# Designing a minibinder against a DUF1795 domain-containing protein

A protein surface that mixes aliphatic and charged side chains poses a double problem: a binder must shield the nonpolar groups from water without burying charges that have no partner. The site considered here, on a DUF1795 domain-containing protein from Yersiniaceae, is such a surface, formed mainly by strands and an adjoining loop.

Target sequence: MALPIYLWLKNVLSGMDRERINIKRKRVMRGGVINFYERRSLFKREIIMLCTLLFAGVVSAAGPDCSDINRWPTQITANHLPDFGIKSESIIFEKTKTDLLVSGEITKKEAEGLIKREVERSRQLGLSNDPHLFDDIFLSQPIYKQIYRIQFTNNNNQLFRFITTTLASDEECSVSTEAIARIDDELLWPL

The starting minibinder has 63 residues, with four strands and a helix: MKIINKYKDGKNLILLLEEEDANDKIFYLVLKIYYSEPKPPEVLGKFKKLEDAEKFVKEYLKQ

The two are predicted to dock like this:
């Protein structure tokens, strides 16, 4: 699908402005978080109506189960291990554990917001000005916001835990990667 | 890993998870998921005892 290729192109082409973006990524990474979609101007206006989706109490298990370690949530998280100071070559991949925590279908309003976000980002990166480029992806099929817990183990028995947020369709795990957050093994335990 | 409980926190979600450390010792993790915002998940606390994690969530939700 075009969206995974678009993410790859985004990373390559945004390197031209990386010094400004690196400052923002450095602050996000200090909290153990990589946010691939830091678009501040577009996210404020379409969030209001999500509280009814959470009223059901338990998020439905709708959508694909992409928790197999060979599927996108684990693979994209593993690809970003160097950004968290973790040597990828030290990981014993077959020990990886991935669990689906939350999966819920996004609303049409959320999908329209995502389309606007991706159109503006594509325009700013000089890739395309087509306002309908992402309509088919986000409007012609159910899209699920999914949250995964992912645990890697290195060759020194150290554990590295992540929460990775993705968008998926029924056919693809990799519509989007929204966030990768490292859950640090901090010494501070609330007692 | 097991999901012990999910709680509604207004627009957000609180997850109480049972985790294992590198020595297979059980601990409990409380996560906040910002479902309606482009905001990363937040670790609210880590606990050795389930009762302490549950008490923390109860107190957190009263705010």
């Amino acid at each position: 699908m075009a969206l995974p290729i678009y993410l790859w192109l985004k990373n390559v082409l945004s390197g031209m402005d990386r010094e400004r973006i690196n400052i923002k990524r450095k602050r996000v990474m200090r909290g153990g978080v990589i946010n691939f979609y830091e678009r501040r101007s577009l996210f404020k206006r379409e969030i209001i109506m999500l509280c009814t989706l959470l009223f059901a109490g338990v998020v439905s298990a709708a959508g694909p189960d992409c928790s197999d370690i060979n599927r996108w949530p684990t693979q994209i998280t593993a690809n970003h291990l160097p950004d968290f100071g973790i040597k990828s070559e030290s990981i014993i991949f077959e020990k990886t554990k991935t669990d689906l925590l939350v999966s819920g279908e996004i609303t049409k309003k959320e999908a329209e917001g995502l389309i606007k976000r991706e159109v503006e980002r594509s325009r700013q990166l000089g890739l395309s000005n087509d306002p309908h480029l992402f309509d088919d992806i986000f409007l012609s099929q159910p899209i699920y916001k999914q949250i995964y817990r992912i645990q890697f183990t290195n060759n020194n028995n150290q554990l590295f835990r992540f929460i990775t947020t993705t968008l998926a369709s029924d056919e693809e795990c990799s519509v989007s990667t929204e966030a990768i957050a490292r859950i640090d093994d901090e010494l501070l335990w609330p007692l | 890993m097991k999901i012990i409980n999910k709680y509604k926190d207004g627009k957000n979600l609180i997850l109480l998870l049972e985790e294992e450390d590198a020595n297979d010792k059980i601990f409990y993790l409380v996560l906040k998921i910002y479902y309606s915002e482009p905001k990363p998940p937040e670790v609210l606390g880590k606990f050795k005892k389930l009762e302490d994690a549950e008490k923390f969530v109860k107190e957190y939700l009263k705010q």

All structures and binding outcomes described here come from computation, and none has been measured.

## The loop after the third strand and the binder's sheet

The first candidate carries Y35W, and the modelled interface improves. Like tyrosine, tryptophan in this binder loop rests against target V102 and K145 and makes a backbone hydrogen bond to K145, but it also reaches G104. Glycine has no side chain, so it plausibly leaves room for the broader ring. As the pose shifts, binder L15 gains contact with target V102, while binder A22 loses its hydrogen bond to target N157. Y35W is carried forward.

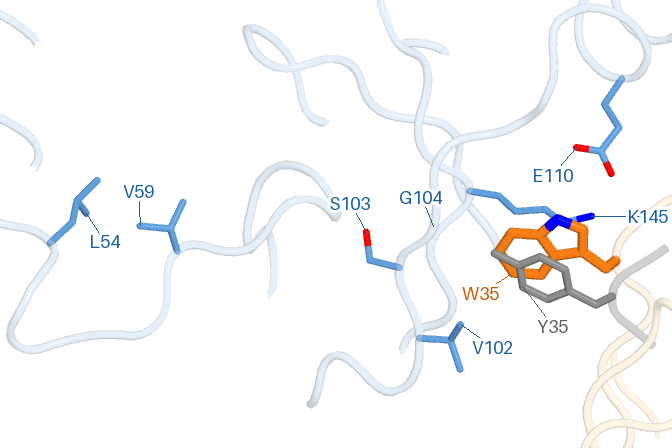
Y35W beside target V102, G104 and K145, with the old side chain in gray, the new one in orange and target residues in blue. Dashes in these pictures mark polar contacts in a single prediction; the text goes by what most predictions agree on, which may be fewer bonds.

With I3N, L15V and F47L, the modelled interface deteriorates relative to the best design so far. Binder I3 and L15 both lie against target L101, L15 also meets V102, and binder F47 grazes target W189. None of their replacements holds a steady contact. Uncovering L101 is a likely cost, although the substitutions are not separated, and the candidate is set aside.

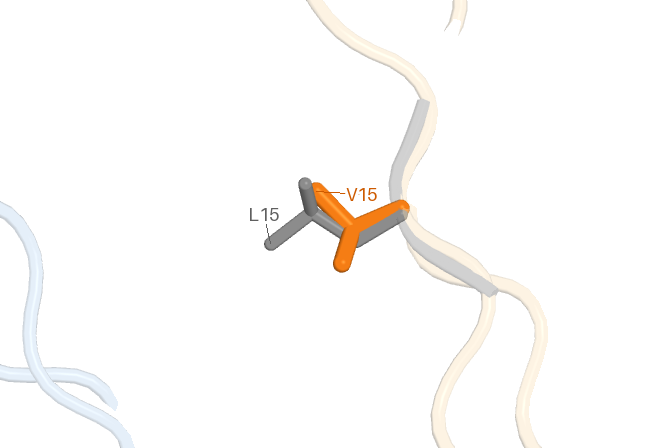
L15V, with the old binder laid onto the new pose and no target residue near enough to draw.

## The fourth strand and the loop before it

Combining E37D, P38Q and K46Y leaves the modelled interface essentially unchanged. Binder positions 37 and 38 only brush the target, before and after. At binder position 46, lysine's hydrogen bond to the target backbone at D185 and its contact with W189 give way to tyrosine's equivalents at D184 and L187. The exchange appears even and is not adopted.

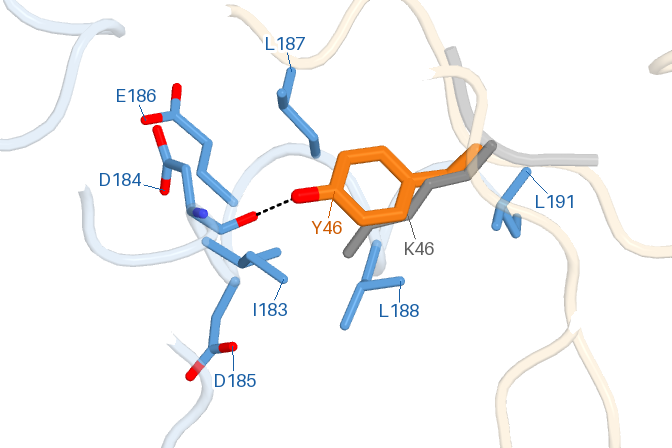
K46Y near target D184, D185 and L187.

The next candidate joins K46Y to P40L and F47W, and the modelled interface deteriorates sharply. Binder Y46 now meets target L188 without a hydrogen bond, while binder W47 finds no steady partner and L40 remains peripheral. Binder L17 and F27 also lose target L101 and R161, respectively. Since K46Y is tolerated in the previous combination, suspicion falls on losing proline's rigidity or adding tryptophan's bulk. None is retained.

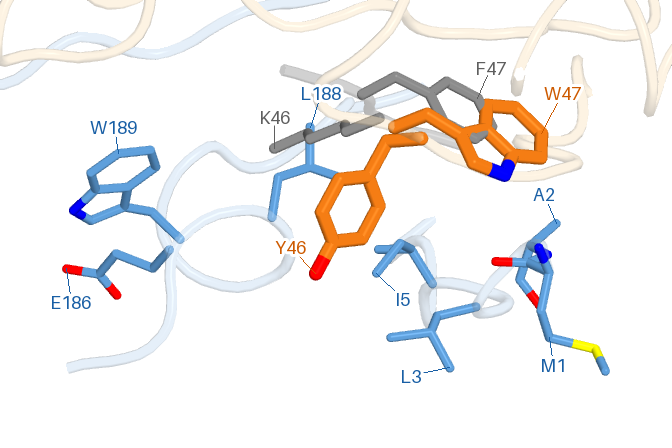
K46Y and F47W near target E186, L188 and W189.

## The central strands and the helix

Under E19Y, L31R and I33Y, the modelled interface deteriorates severely, and the binder can no longer be placed with confidence. In the best design so far, which stands, E19 forms salt bridges with target R149 and R161, while L31 and I33 cover target I163 and I147. Removing an acid and adding a base opposite arginines and isoleucines is probably unfavorable, but no single substitution can be blamed.

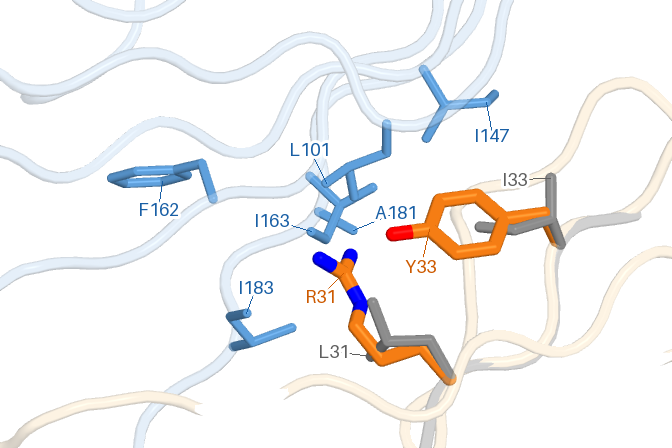
L31R and I33Y laid onto the earlier design's pose, near target I147, I163 and I183.

I14V, L29T and K58E come next, and the modelled interface improves. Binder L29 only skims target I183, and none of the new side chains touches the target steadily, so their own contacts do not explain the gain. In the shifted pose, binder E19 lies more closely against target R149, and binder K46 hydrogen-bonds to the backbone of target I183. All three substitutions are kept.

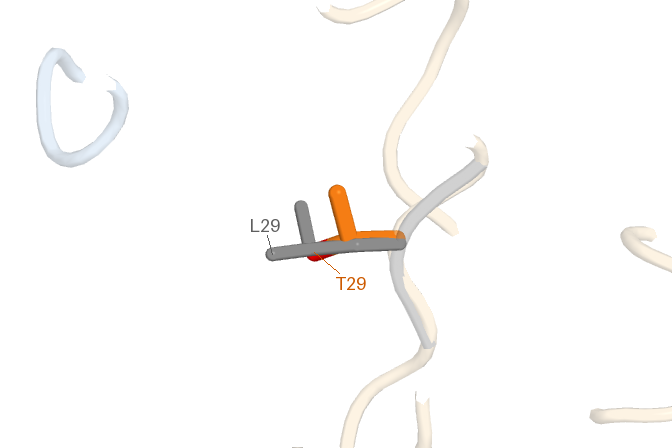
L29T, with the old binder superposed on the new pose and no target residue within drawing distance.

## Across the face of the sheet

With V43T alone, the modelled interface deteriorates markedly. Binder V43, on the fourth strand, sits against target I183, whereas threonine merely grazes D184. Binder K46 loses its hydrogen bond to target I183, and binder W35 trades target G104 for I147. Threonine is close to valine in size but replaces a methyl with a hydroxyl, suggesting that this position needs a nonpolar surface. Valine stays.

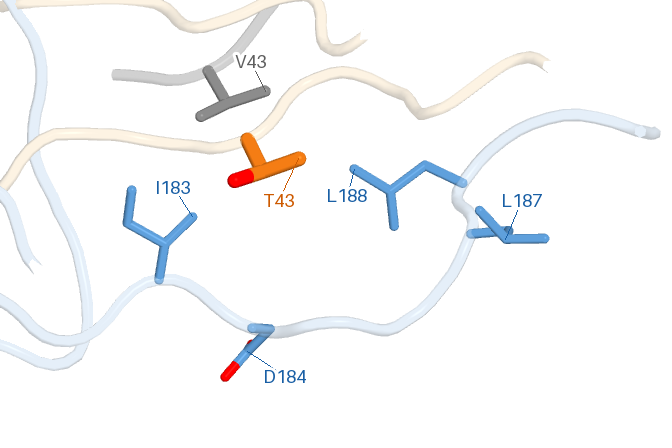
V43T beside target I183, D184, L187 and L188.

A candidate bearing L15Q, I33G and E37D makes the modelled interface deteriorate greatly, leaving no reliable pose. The substitutions remove the hydrocarbon that binder L15 presents to target L101 and V102, and that binder I33 presents to target I147. Glycine may also destabilize the strand. E37D, which lacks a steady contact to lose and is tolerated in an earlier combination, is the least likely cause. The candidate is discarded.

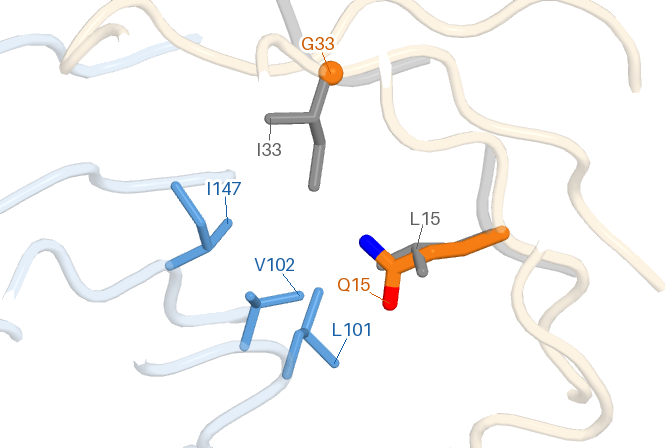
L15Q and I33G laid onto the earlier design's pose, facing target L101, V102 and I147.

## The first strand

After Y7V, the modelled interface is about the same. Neither side chain engages the target steadily, which may explain the tolerance, although binder F27 loses contact with target W189. The design keeps Y7.

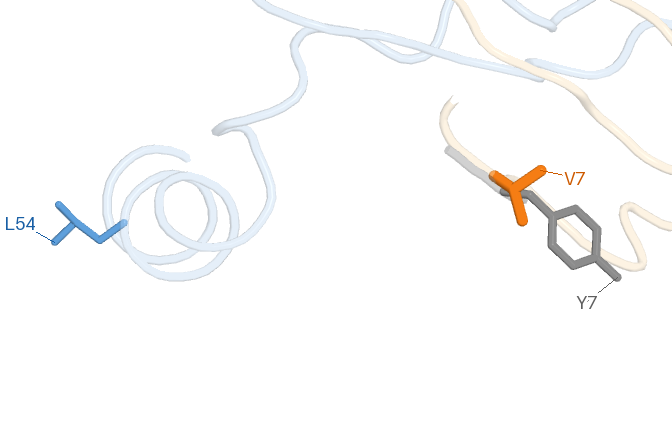
Y7V with target L54.

The charge reversal K6E also leaves the modelled interface comparable. Binder K6 donates a hydrogen bond to the backbone of target L101, and glutamate makes no lasting contact. That bond seems dispensable, perhaps because water can replace it. K6E is not carried forward.

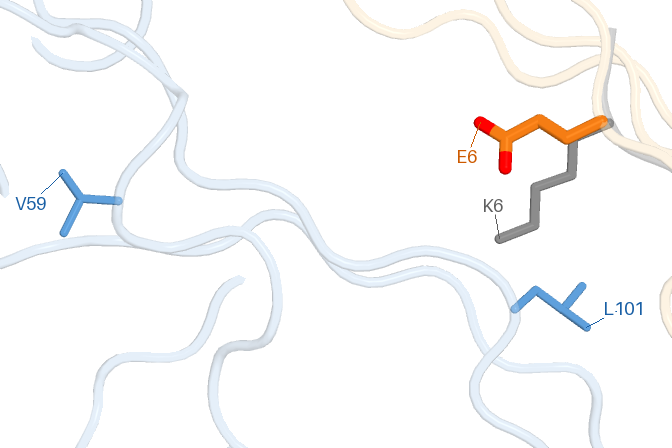
K6E near target V59 and L101.

## The loops and the second strand

When K8T, W35Q and K48I are made together, the modelled interface deteriorates steeply. Binder Q35 only brushes target E110 and K145, giving up tryptophan's contacts with V102 and G104 and the backbone hydrogen bond. Binder position 48 loses target W189, and position 8 has no steady contact either way. Loss of the ring is a plausible cause, though K48I may contribute. The best design so far is retained.

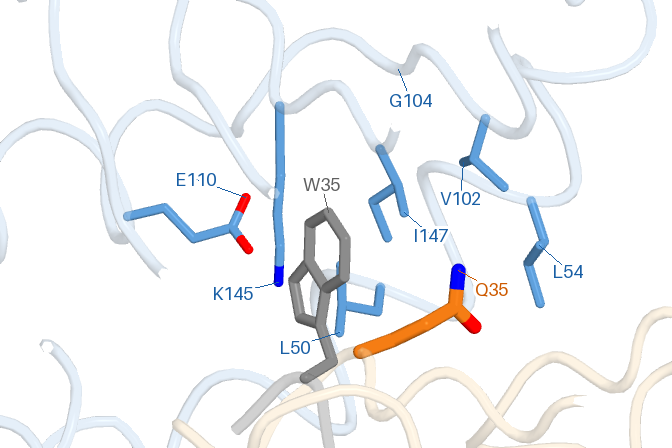
W35Q among target V102, G104, E110 and K145.

On substituting E20F, the modelled interface deteriorates. The backbone hydrogen bond to target R161 survives, but binder K46 loses its bond to target I183, while binder K48 gains target P190. Local contacts offer little explanation; glutamate's charge may complement the target's basic residues at a distance. E20 remains.

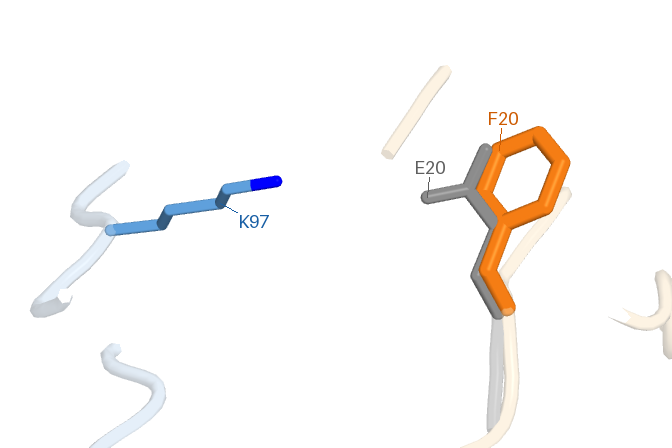
E20F with target K97.

For A22D, W35D and S36T together, the modelled interface deteriorates drastically, and no dependable pose emerges. Before substitution, binder A22 touches target L159 and makes a backbone hydrogen bond to N157, binder W35 covers target V102, G104 and K145, and binder S36 skims target R45. Aspartate is costly to strip of water and probably suits neither nonpolar contact. These substitutions are dropped.

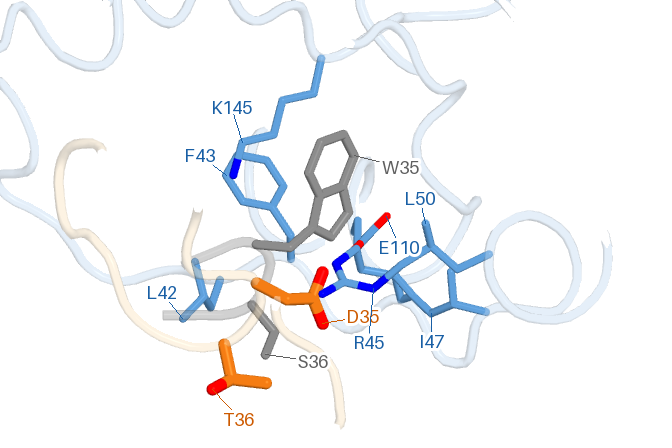
W35D and S36T laid onto the earlier design's pose, near target R45, E110 and K145.

With K8P, L15I and K62S, the modelled interface improves. Binder I15 keeps leucine's contact with target L101 but not V102, and binder positions 8 and 62 still have no steady partner. The contacts do not account for the gain, which might reflect isoleucine's preference for strands or a conformational effect of proline. All three are carried forward.

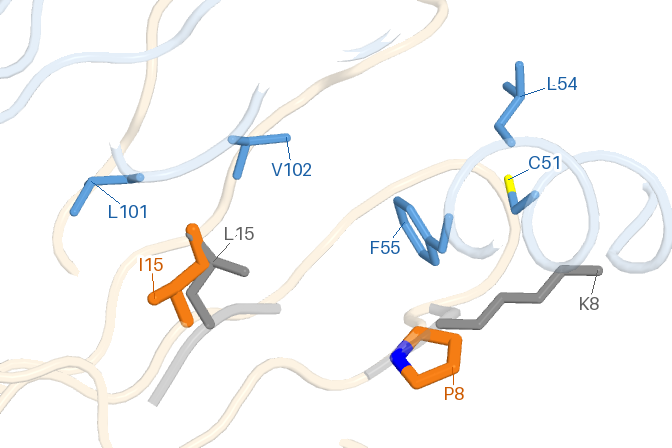
K8P and L15I with target L54, F55, L101 and V102.

The single substitution E19M makes the modelled interface deteriorate sharply. Methionine still lies against target R149 and R161 but cannot form glutamate's salt bridges, and a new contact between binder P41 and target A181 does not compensate. Charge pairing therefore appears to matter more here than filling space, and E19 is kept.

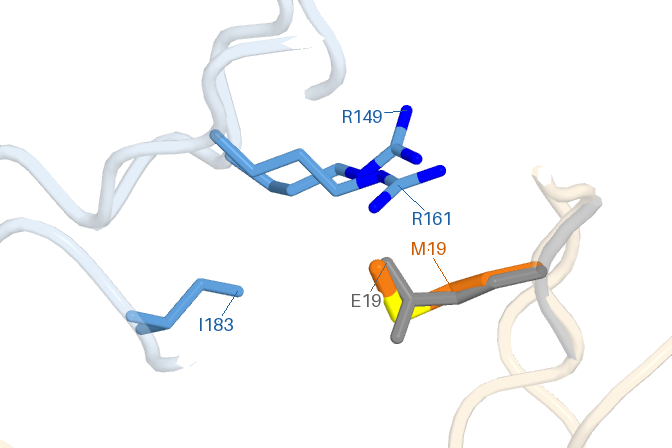
E19M near target R149, R161 and I183, with the old binder laid onto the new pose.

## The interface as a whole

The best design overall carries K8P, I14V, L15I, L29T, Y35W, K58E and K62S. Its interface is confidently predicted and, as modelled, far better than that of the starting design.

Final sequence: MKIINKYPDGKNLVILLEEEDANDKIFYTVLKIYWSEPKPPEVLGKFKKLEDAEKFVEEYLSQ

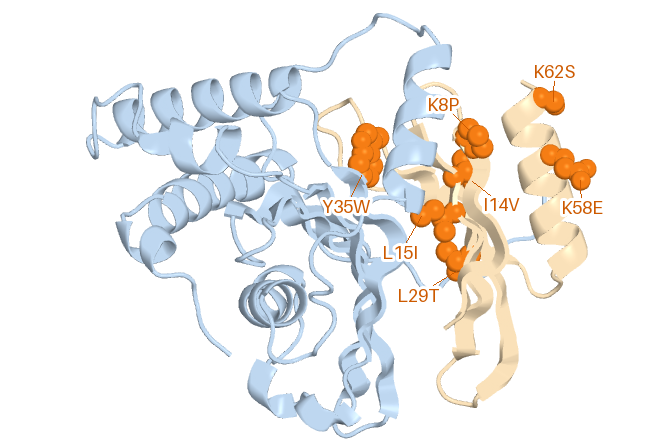
The final complex, with the target in pale blue, the binder in pale orange and side chains that differ from the start as orange spheres.

The predictions favor a nonpolar binder sheet with well-placed acids. Single substitutions give the clearest guidance: glutamate at binder position 19 to pair with target R149 and R161, valine at 43 against target I183, tryptophan at 35 over target V102, G104 and K145, and glutamate rather than phenylalanine at 20. Combined substitutions suggest, less firmly, aliphatic side chains at binder positions 3 and 15 against target L101, and at 31 and 33 against target I163 and I147. Binder positions 6, 7, 37 and 38 appear more permissive. The changes to avoid are neutralizing position 19, replacing the ring at 35 with a smaller polar group, and putting polar side chains, even one as modest as threonine, against the target's aliphatic residues.